Scientist: A tryptophan, with its broad ring, sits on a helix of our target, a DUF2383 domain-containing protein from Planctomycetaceae. An 82-residue minibinder lays two helices against it.

The target sequence is MQMTTETKLNLNQETIEKLQDLIRINIDSAKGFREAAEQLDENILGEKLIQLANERDRQARELQEYVSVNNEDPVDEGSYAAAVHRSWVKARSLFTGNDTYAIMAEAERGEDHIKAAYEDALKEEPGTAMNDILLRQYEEVKSIHDNVRDIRDSLKS

The starting binder is SEAELRRKIRKAEAALRGFRALRRKLQRELAEIERILRTGEYGGKSRRQWEEARRRVRDALVAINKYIRELERILREYRAQL

Here is the predicted structure of the unmutated complex.
Amino acid sequence: MQMTTETKLNLNQETIEKLQDLIRINIDSAKGFREAAEQLDENILGEKLIQLANERDRQARELQEYVSVNNEDPVDEGSYAAAVHRSWVKARSLFTGNDTYAIMAEAERGEDHIKAAYEDALKEEPGTAMNDILLRQYEEVKSIHDNVRDIRDSLKS
Amino acid sequence: SEAELRRKIRKAEAALRGFRALRRKLQRELAEIERILRTGEYGGKSRRQWEEARRRVRDALVAINKYIRELERILREYRAQL
Repeated sequence: MQMTTETKLNLNQETIEKLQDLIRINIDSAKGFREAAEQLDENILGEKLIQLANERDRQARELQEYVSVNNEDPVDEGSYAAAVHRSWVKARSLFTGNDTYAIMAEAERGEDHIKAAYEDALKEEPGTAMNDILLRQYEEVKSIHDNVRDIRDSLKS
Repeated sequence: SEAELRRKIRKAEAALRGFRALRRKLQRELAEIERILRTGEYGGKSRRQWEEARRRVRDALVAINKYIRELERILREYRAQL
């Protein structure tokens, strides 16, 4: 029997593992945006961060669907390491205080991570069946990363 | 002020207790994963899936140990200012 070409309904195990990693990172990004929103005293920026968190949840759900139709159990929680880091950020703010620049700088660092994860996933040829979906999500990840960076930089002036 | 410093110390102590509790939870999870890998009682996961879970818990433990050390350093520094 020949090795079959990968399709969206018959993804190989390497592609499934890549999707699971990206699902995890999107969940972590959403939690990061929501926790940043909690730390802010500004309603407008906080509401924007909640919108970004919802977008990351939408991206995770889209990938989870492809894992499910391939008869695999999709990841539905973020990583322990990201949760530990978020707990550290929250704890540090309680005794050092927070300013909006610092909160947005942490958000931008998180967005660097998800952007790099998409770039790595797109460099690997085994993901060609999912390439159009990952590229579309990557463009949004890149756009949000640049927006968060610009907001952070505007708070320096 | 001394009052502000004592408040910071109490908050850092509370954070340290929280991280130590989280570390204990992660250590228990790691021990269970290692037991599963030793006994072969994998249930619905493959050995590779359990090895991946072990790696993720180990990564979290590396991170939390770093933050606990930093909190201990900060506490020593604050207490020295009293």

How should I read the comparisons?

Colleague: The structures are computed, and every effect on binding is a prediction drawn from them, not a measurement.

Scientist: The first design changes binder lysine 8 to arginine. Lys8, in the first helix, rests against the target's Phe95. What happens?

Colleague: Predicted affinity is about the same, so the starting binder remains the current lead. Arg8 still lies against Phe95 and adds a hydrogen bond to its backbone, with no evident benefit. Either long, positive side chain seems to serve.

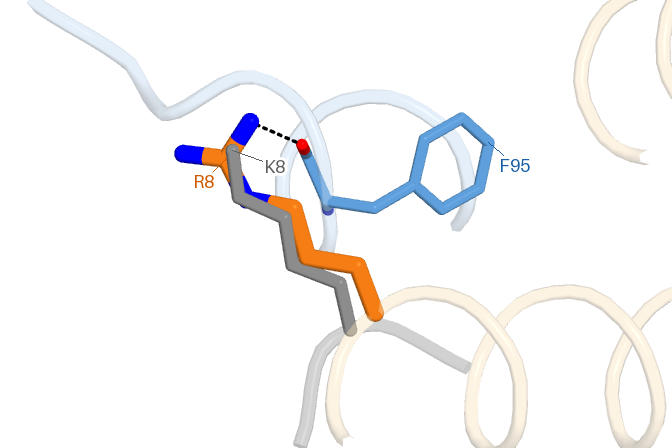
Binder lysine 8 to arginine beside target Phe95, with the old side chain in gray, the new one in orange and the target in blue. Dashes in these pictures mark polar contacts in a single prediction; only those that persist from model to model count as bonds in the text.

Scientist: Along the same helix, Phe19 meets the target's Ser87, Trp88 and Ala91. What about phenylalanine 19 to tryptophan?

Colleague: That design ranks worse. Trp19 cannot be placed reliably, so its contacts offer no explanation. The larger ring may simply fit the space less well.

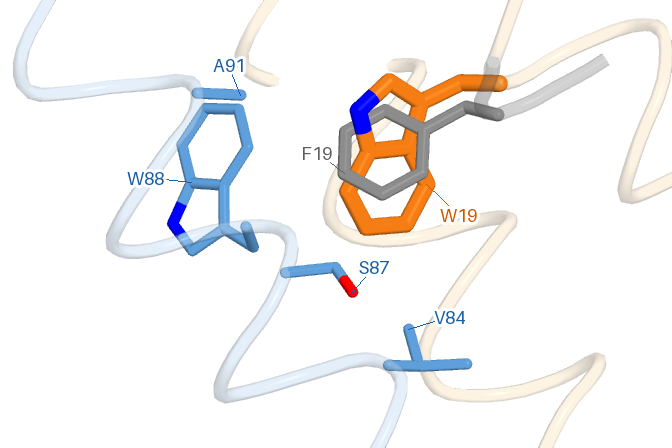
Binder phenylalanine 19 to tryptophan, with target Val84, Ser87, Trp88 and Ala91.

Scientist: In the binder's second helix, Arg56 lies against the target's Arg24, two positive charges close together. How does arginine 56 to glutamine fare?

Colleague: It is predicted to boost binding greatly, and this design becomes the current lead. Gln56 touches target Arg24, Ser79 and Tyr80, and hydrogen bonds to the Tyr80 backbone. Binder Glu52 gains a salt bridge with Arg24 and no longer sits close to the target's negative Asp21. Binder Lys11 and Ala63 pick up target Phe95 and Val84, respectively, while binder Leu26 and Glu29 lose contacts with Tyr80. The gain probably comes from relieving charge repulsion with a neutral side chain that can still hydrogen bond.

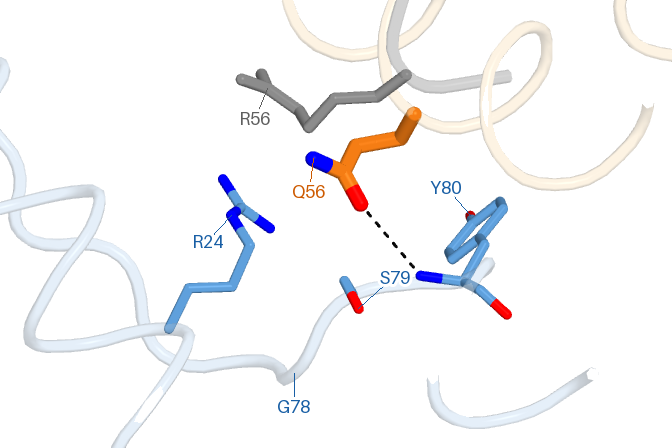
Binder arginine 56 to glutamine, with target Arg24, Gly78, Ser79 and Tyr80.

Scientist: With Gln56 carried forward, take binder phenylalanine 19 to glutamate, replacing the ring that covers target Ser87, Trp88 and Ala91.

Colleague: Predicted affinity is far lower. Glu19 hydrogen bonds to Ser87 but gives up Trp88 and Ala91. Binder Lys8 and Lys11 also let go of target Phe95, and a few new contacts along the first helix do not compensate. A carboxylate is likely a poor substitute for a ring on this largely nonpolar patch.

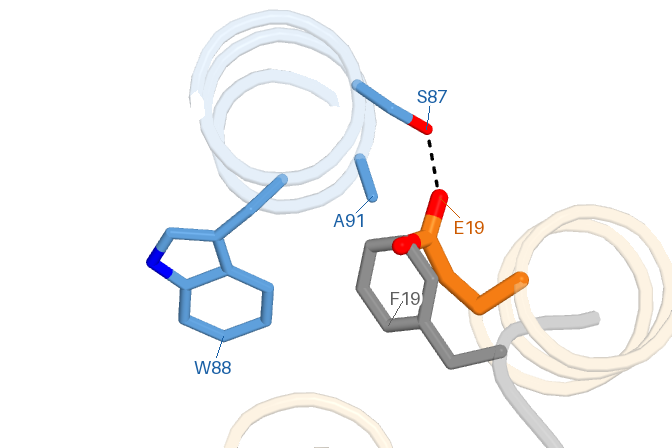
Binder phenylalanine 19 to glutamate, with target Ser87, Trp88 and Ala91.

Scientist: Leu26, in the binder's first helix, now only grazes target Tyr80. What does leucine 26 to alanine do?

Colleague: The mutation is computed to be favorable, so the current lead now carries Ala26 and Gln56. Alanine also makes little contact with Tyr80, and binder Phe19 loses its contact with target Ala91. Nothing in these contacts explains the improvement.

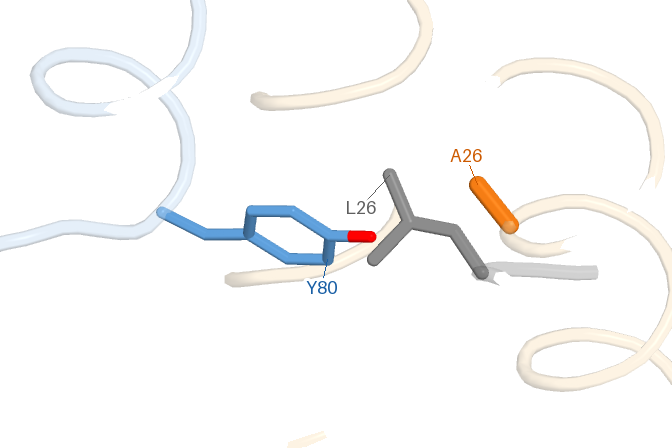
Binder leucine 26 to alanine, with target Tyr80.

Scientist: Binder Tyr67, in the second helix, nestles against target Val84, His85 and Trp88 and hydrogen bonds to His85. Suppose we change tyrosine 67 to tryptophan.

Colleague: That is expected to hurt badly. The position of Trp67 is uncertain, so any reason is tentative, but tryptophan lacks the hydroxyl and may be too bulky here.

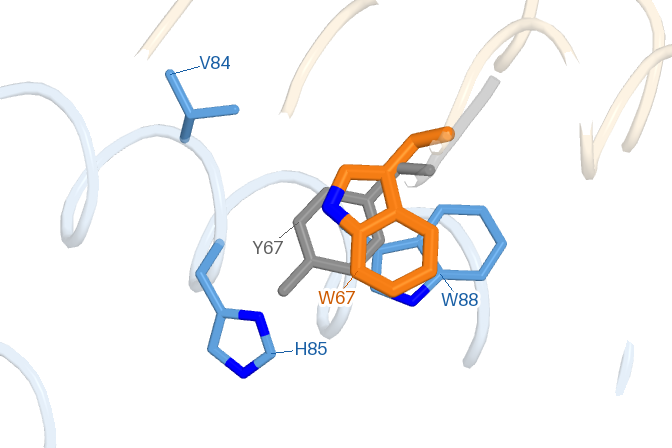
Binder tyrosine 67 to tryptophan, with target Val84, His85 and Trp88.

Scientist: What about lysine 8 to glutamate, where the binder's lysine leans on target Phe95?

Colleague: It ranks far worse. Glu8 hardly reaches target Leu94 or Phe95, and binder Ile74 and Tyr78 lose Phe95 too. Lysine and arginine both have a long stem to lay against the ring. The shorter, negative glutamate apparently cannot do that job, and the surrounding cluster loosens.

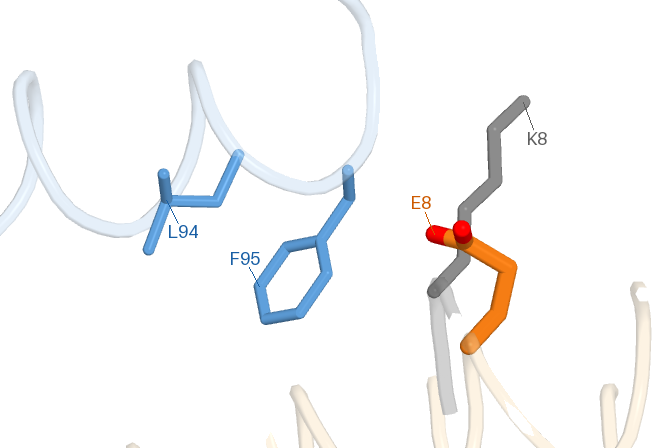
Binder lysine 8 to glutamate, with target Leu94 and Phe95.

Scientist: Ala60, in the binder's second helix, sits against target Tyr80. How does alanine 60 to serine compare?

Colleague: It is predicted to diminish binding sharply. Ser60 touches target Tyr80 and Ala81, and binder Arg48 reaches target Glu17. However, binder Gln56 loses its hydrogen bond to the Tyr80 backbone, and binder Val57 and Ala63 come away from target Tyr80 and Val84. The added hydroxyl probably disturbs a close, nonpolar fit.

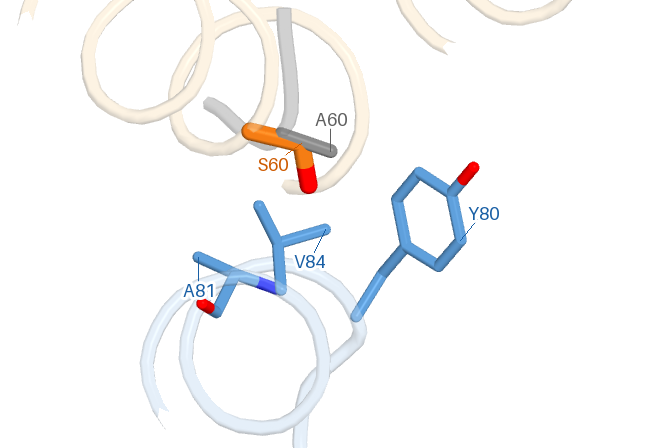
Binder alanine 60 to serine, with target Tyr80, Ala81 and Val84.

Scientist: In the current lead, Glu29 of the first helix does hydrogen bond to target Tyr80. What follows from glutamate 29 to methionine?

Colleague: Predicted affinity is much lower. Met29 lies against Tyr80, but the hydrogen bond is gone. Nonpolar contact seems not to replace that polar link.

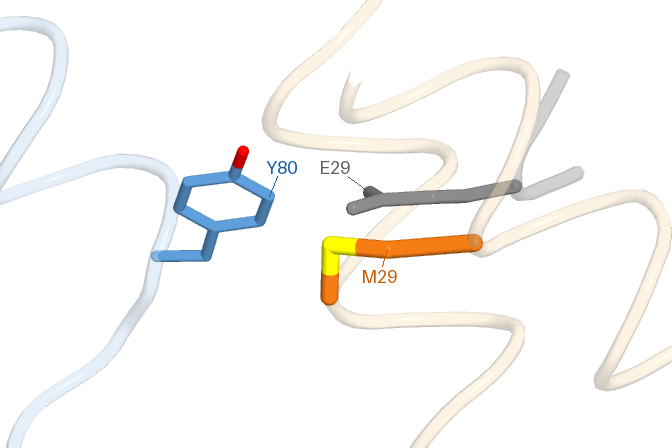
Binder glutamate 29 to methionine, with target Tyr80.

Scientist: Binder Glu70, in the second helix, flanks target Trp88. And glutamate 70 to tryptophan?

Colleague: It is computed to be strongly unfavorable. Trp70 touches both Trp88 and Phe95 of the target, yet binder Lys8, Phe19 and Ala63 lose their respective contacts with target Phe95, Ser87 and Val84. This position may prefer a polar side chain, with the big ring also unsettling the fit elsewhere.

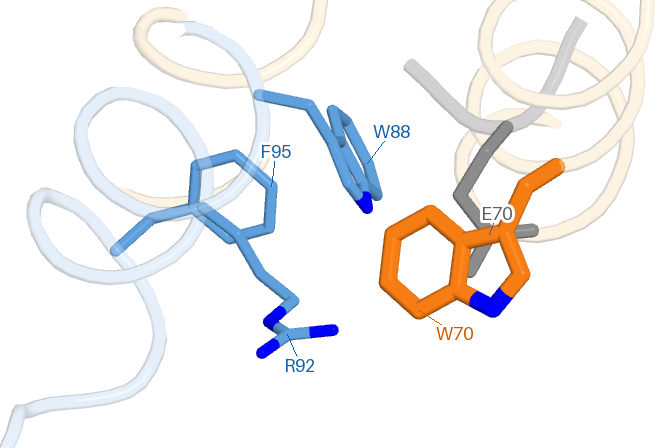
Binder glutamate 70 to tryptophan, with target Trp88, Arg92 and Phe95.

Scientist: Binder Phe19 currently contacts target Ser87 and Trp88. Where does phenylalanine 19 to lysine land?

Colleague: It ranks far worse than the current lead. Lys19 hydrogen bonds to Ser87 and still touches Trp88. Since either charge does poorly here, and tryptophan also falls short, the patch appears to prefer a nonpolar ring of moderate size.

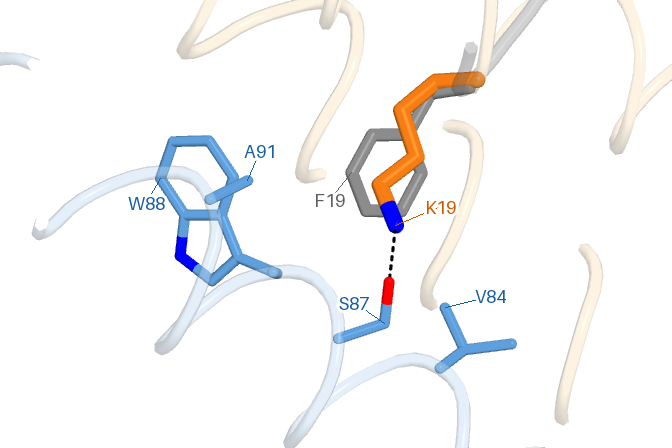
Binder phenylalanine 19 to lysine, with target Val84, Ser87, Trp88 and Ala91.

Scientist: Leu71, in the binder's second helix, touches both Trp88 and Phe95 of the target. What is the prediction for leucine 71 to tryptophan?

Colleague: The mutation is expected to hurt a great deal. Trp71 keeps both partners and adds target Ala91 and Arg92, but binder Lys11 loses its packing against target Leu94, and binder Ile74 loses Phe95. The larger side chain probably makes its contacts at its neighbors' expense.

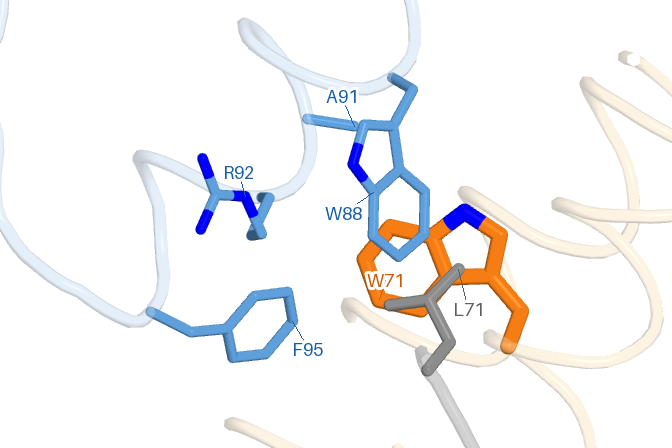
Binder leucine 71 to tryptophan, with target Trp88, Ala91, Arg92 and Phe95.

Scientist: Binder Arg48, early in the second helix, just brushes target Gln13 and Glu17. How about arginine 48 to histidine?

Colleague: The ranking is essentially unchanged, and the current lead stays. His48 makes only glancing contact with Glu17, so there is probably little interaction to gain or lose.

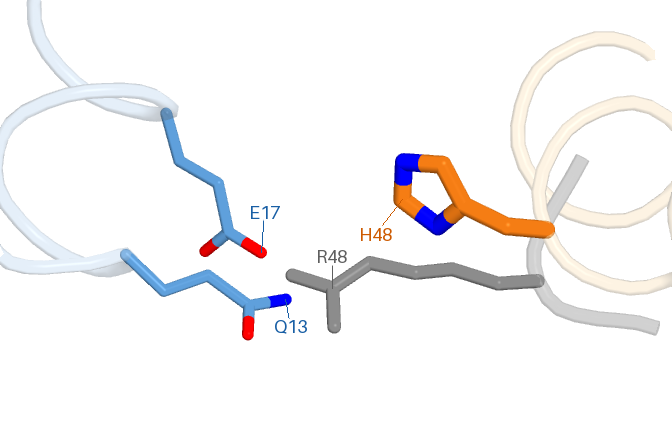
Binder arginine 48 to histidine, with target Gln13 and Glu17.

Scientist: Consider binder glutamate 29 to isoleucine, at the position that hydrogen bonds to target Tyr80.

Colleague: That is predicted to diminish binding. Ile29 has no consistent contact with the target, although binder Gln56 gains some packing against Tyr80. As with methionine, the missing hydrogen bond is the likely cost.

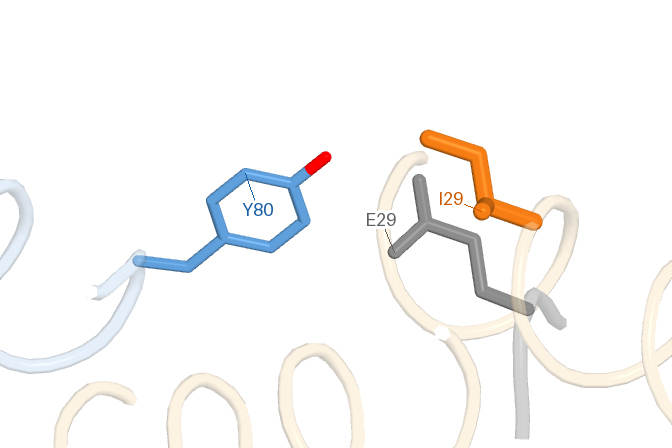
Binder glutamate 29 to isoleucine, with target Tyr80.

Scientist: And glutamate 70 to isoleucine, where the binder's glutamate lies alongside target Trp88?

Colleague: This design ranks worse. Ile70 still touches Trp88, so the contacts do not account for the drop. Both nonpolar replacements fall short, which suggests that glutamate's charge or polarity is useful here.

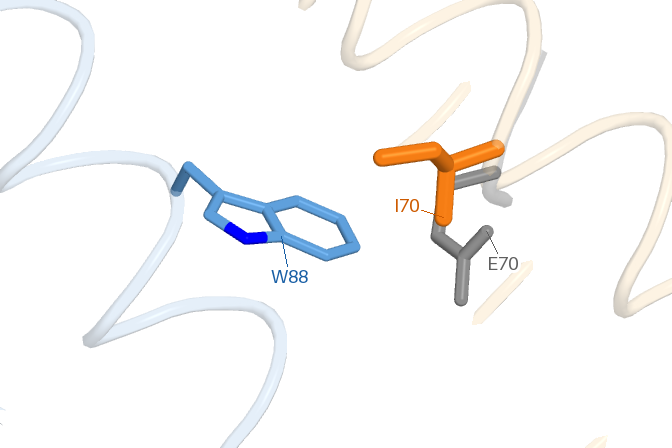
Binder glutamate 70 to isoleucine, with target Trp88.

Scientist: What does binder arginine 48 to lysine do, given the arginine's faint contact with target Gln13 and Glu17?

Colleague: Predicted affinity stays about level, so Arg48 is kept. Lys48 skims the same two residues, consistent with a peripheral position.

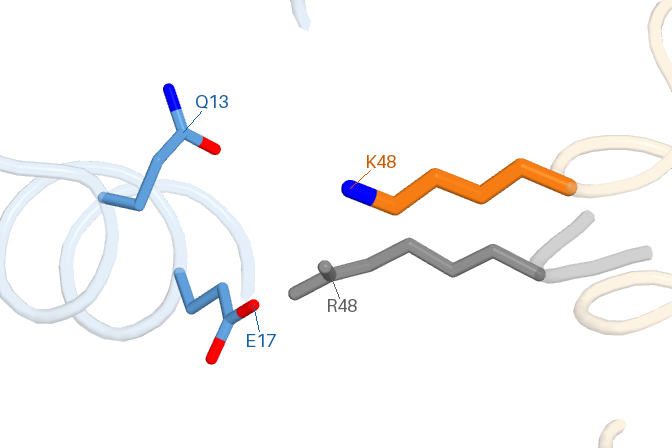
Binder arginine 48 to lysine, with target Gln13 and Glu17.

Scientist: Binder Tyr67 has its ring against target Val84, His85 and Trp88, plus that hydrogen bond to His85. What of tyrosine 67 to phenylalanine?

Colleague: It is computed to be unfavorable. Phe67 touches the same residues but cannot make the hydrogen bond. Because only the hydroxyl is removed, this points to the bond with His85 as a useful part of the interface.

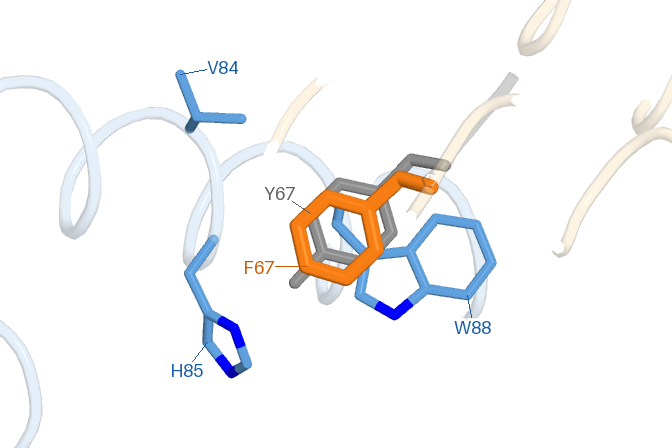
Binder tyrosine 67 to phenylalanine, with target Val84, His85 and Trp88.

Scientist: Which design ranks best overall?

Colleague: The one combining arginine 56 to glutamine with leucine 26 to alanine. It ranks far better than the start, and its interface is predicted with confidence.

Its sequence is SEAELRRKIRKAEAALRGFRALRRKAQRELAEIERILRTGEYGGKSRRQWEEARRQVRDALVAINKYIRELERILREYRAQL

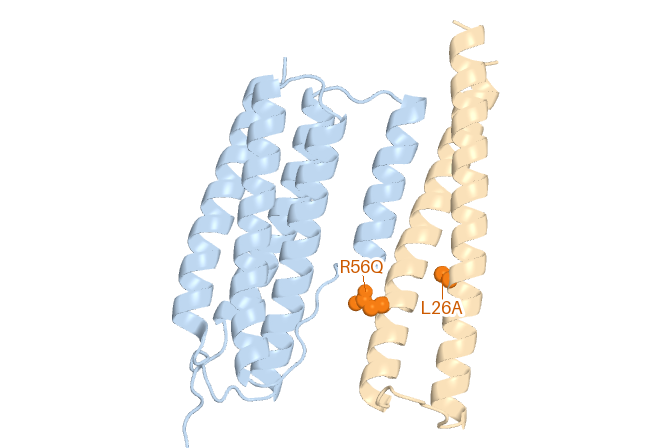
The whole final complex, with the target in pale blue, the binder in pale orange and the changed side chains, Ala26 and Gln56, as orange spheres.

Scientist: So what does this target want from a binder?

Colleague: The predictions favor closely fitted, mostly nonpolar contact along the target's Tyr80, Val84, Trp88 and Phe95. On the binder, that means a small alanine at 60, a phenyl ring at 19, leucine at 71, and a long, positive side chain at 8. Binder Ala12, Val57, Ala63, Ile64, Ile74 and Tyr78 complete that surface, though no mutation tests them.

They also favor particular polar partners: binder Tyr67 for target His85, binder Glu29 for target Tyr80, and binder Glu70 beside target Trp88. Near target Arg24, neutral glutamine at binder position 56 is much preferred to arginine, and comes with a salt bridge from binder Glu52. Alanine is preferred to leucine at 26 for no clear reason, while 48 accepts arginine, lysine or histidine.

The predictions argue against a positive charge at 56, either charge at 19, glutamate at 8, serine at 60, and nonpolar replacements for the glutamates at 29 and 70. They also disfavor tryptophan at 19, 67, 70 and 71. Where a larger side chain touches more of this target, check what the rest of the binder loses.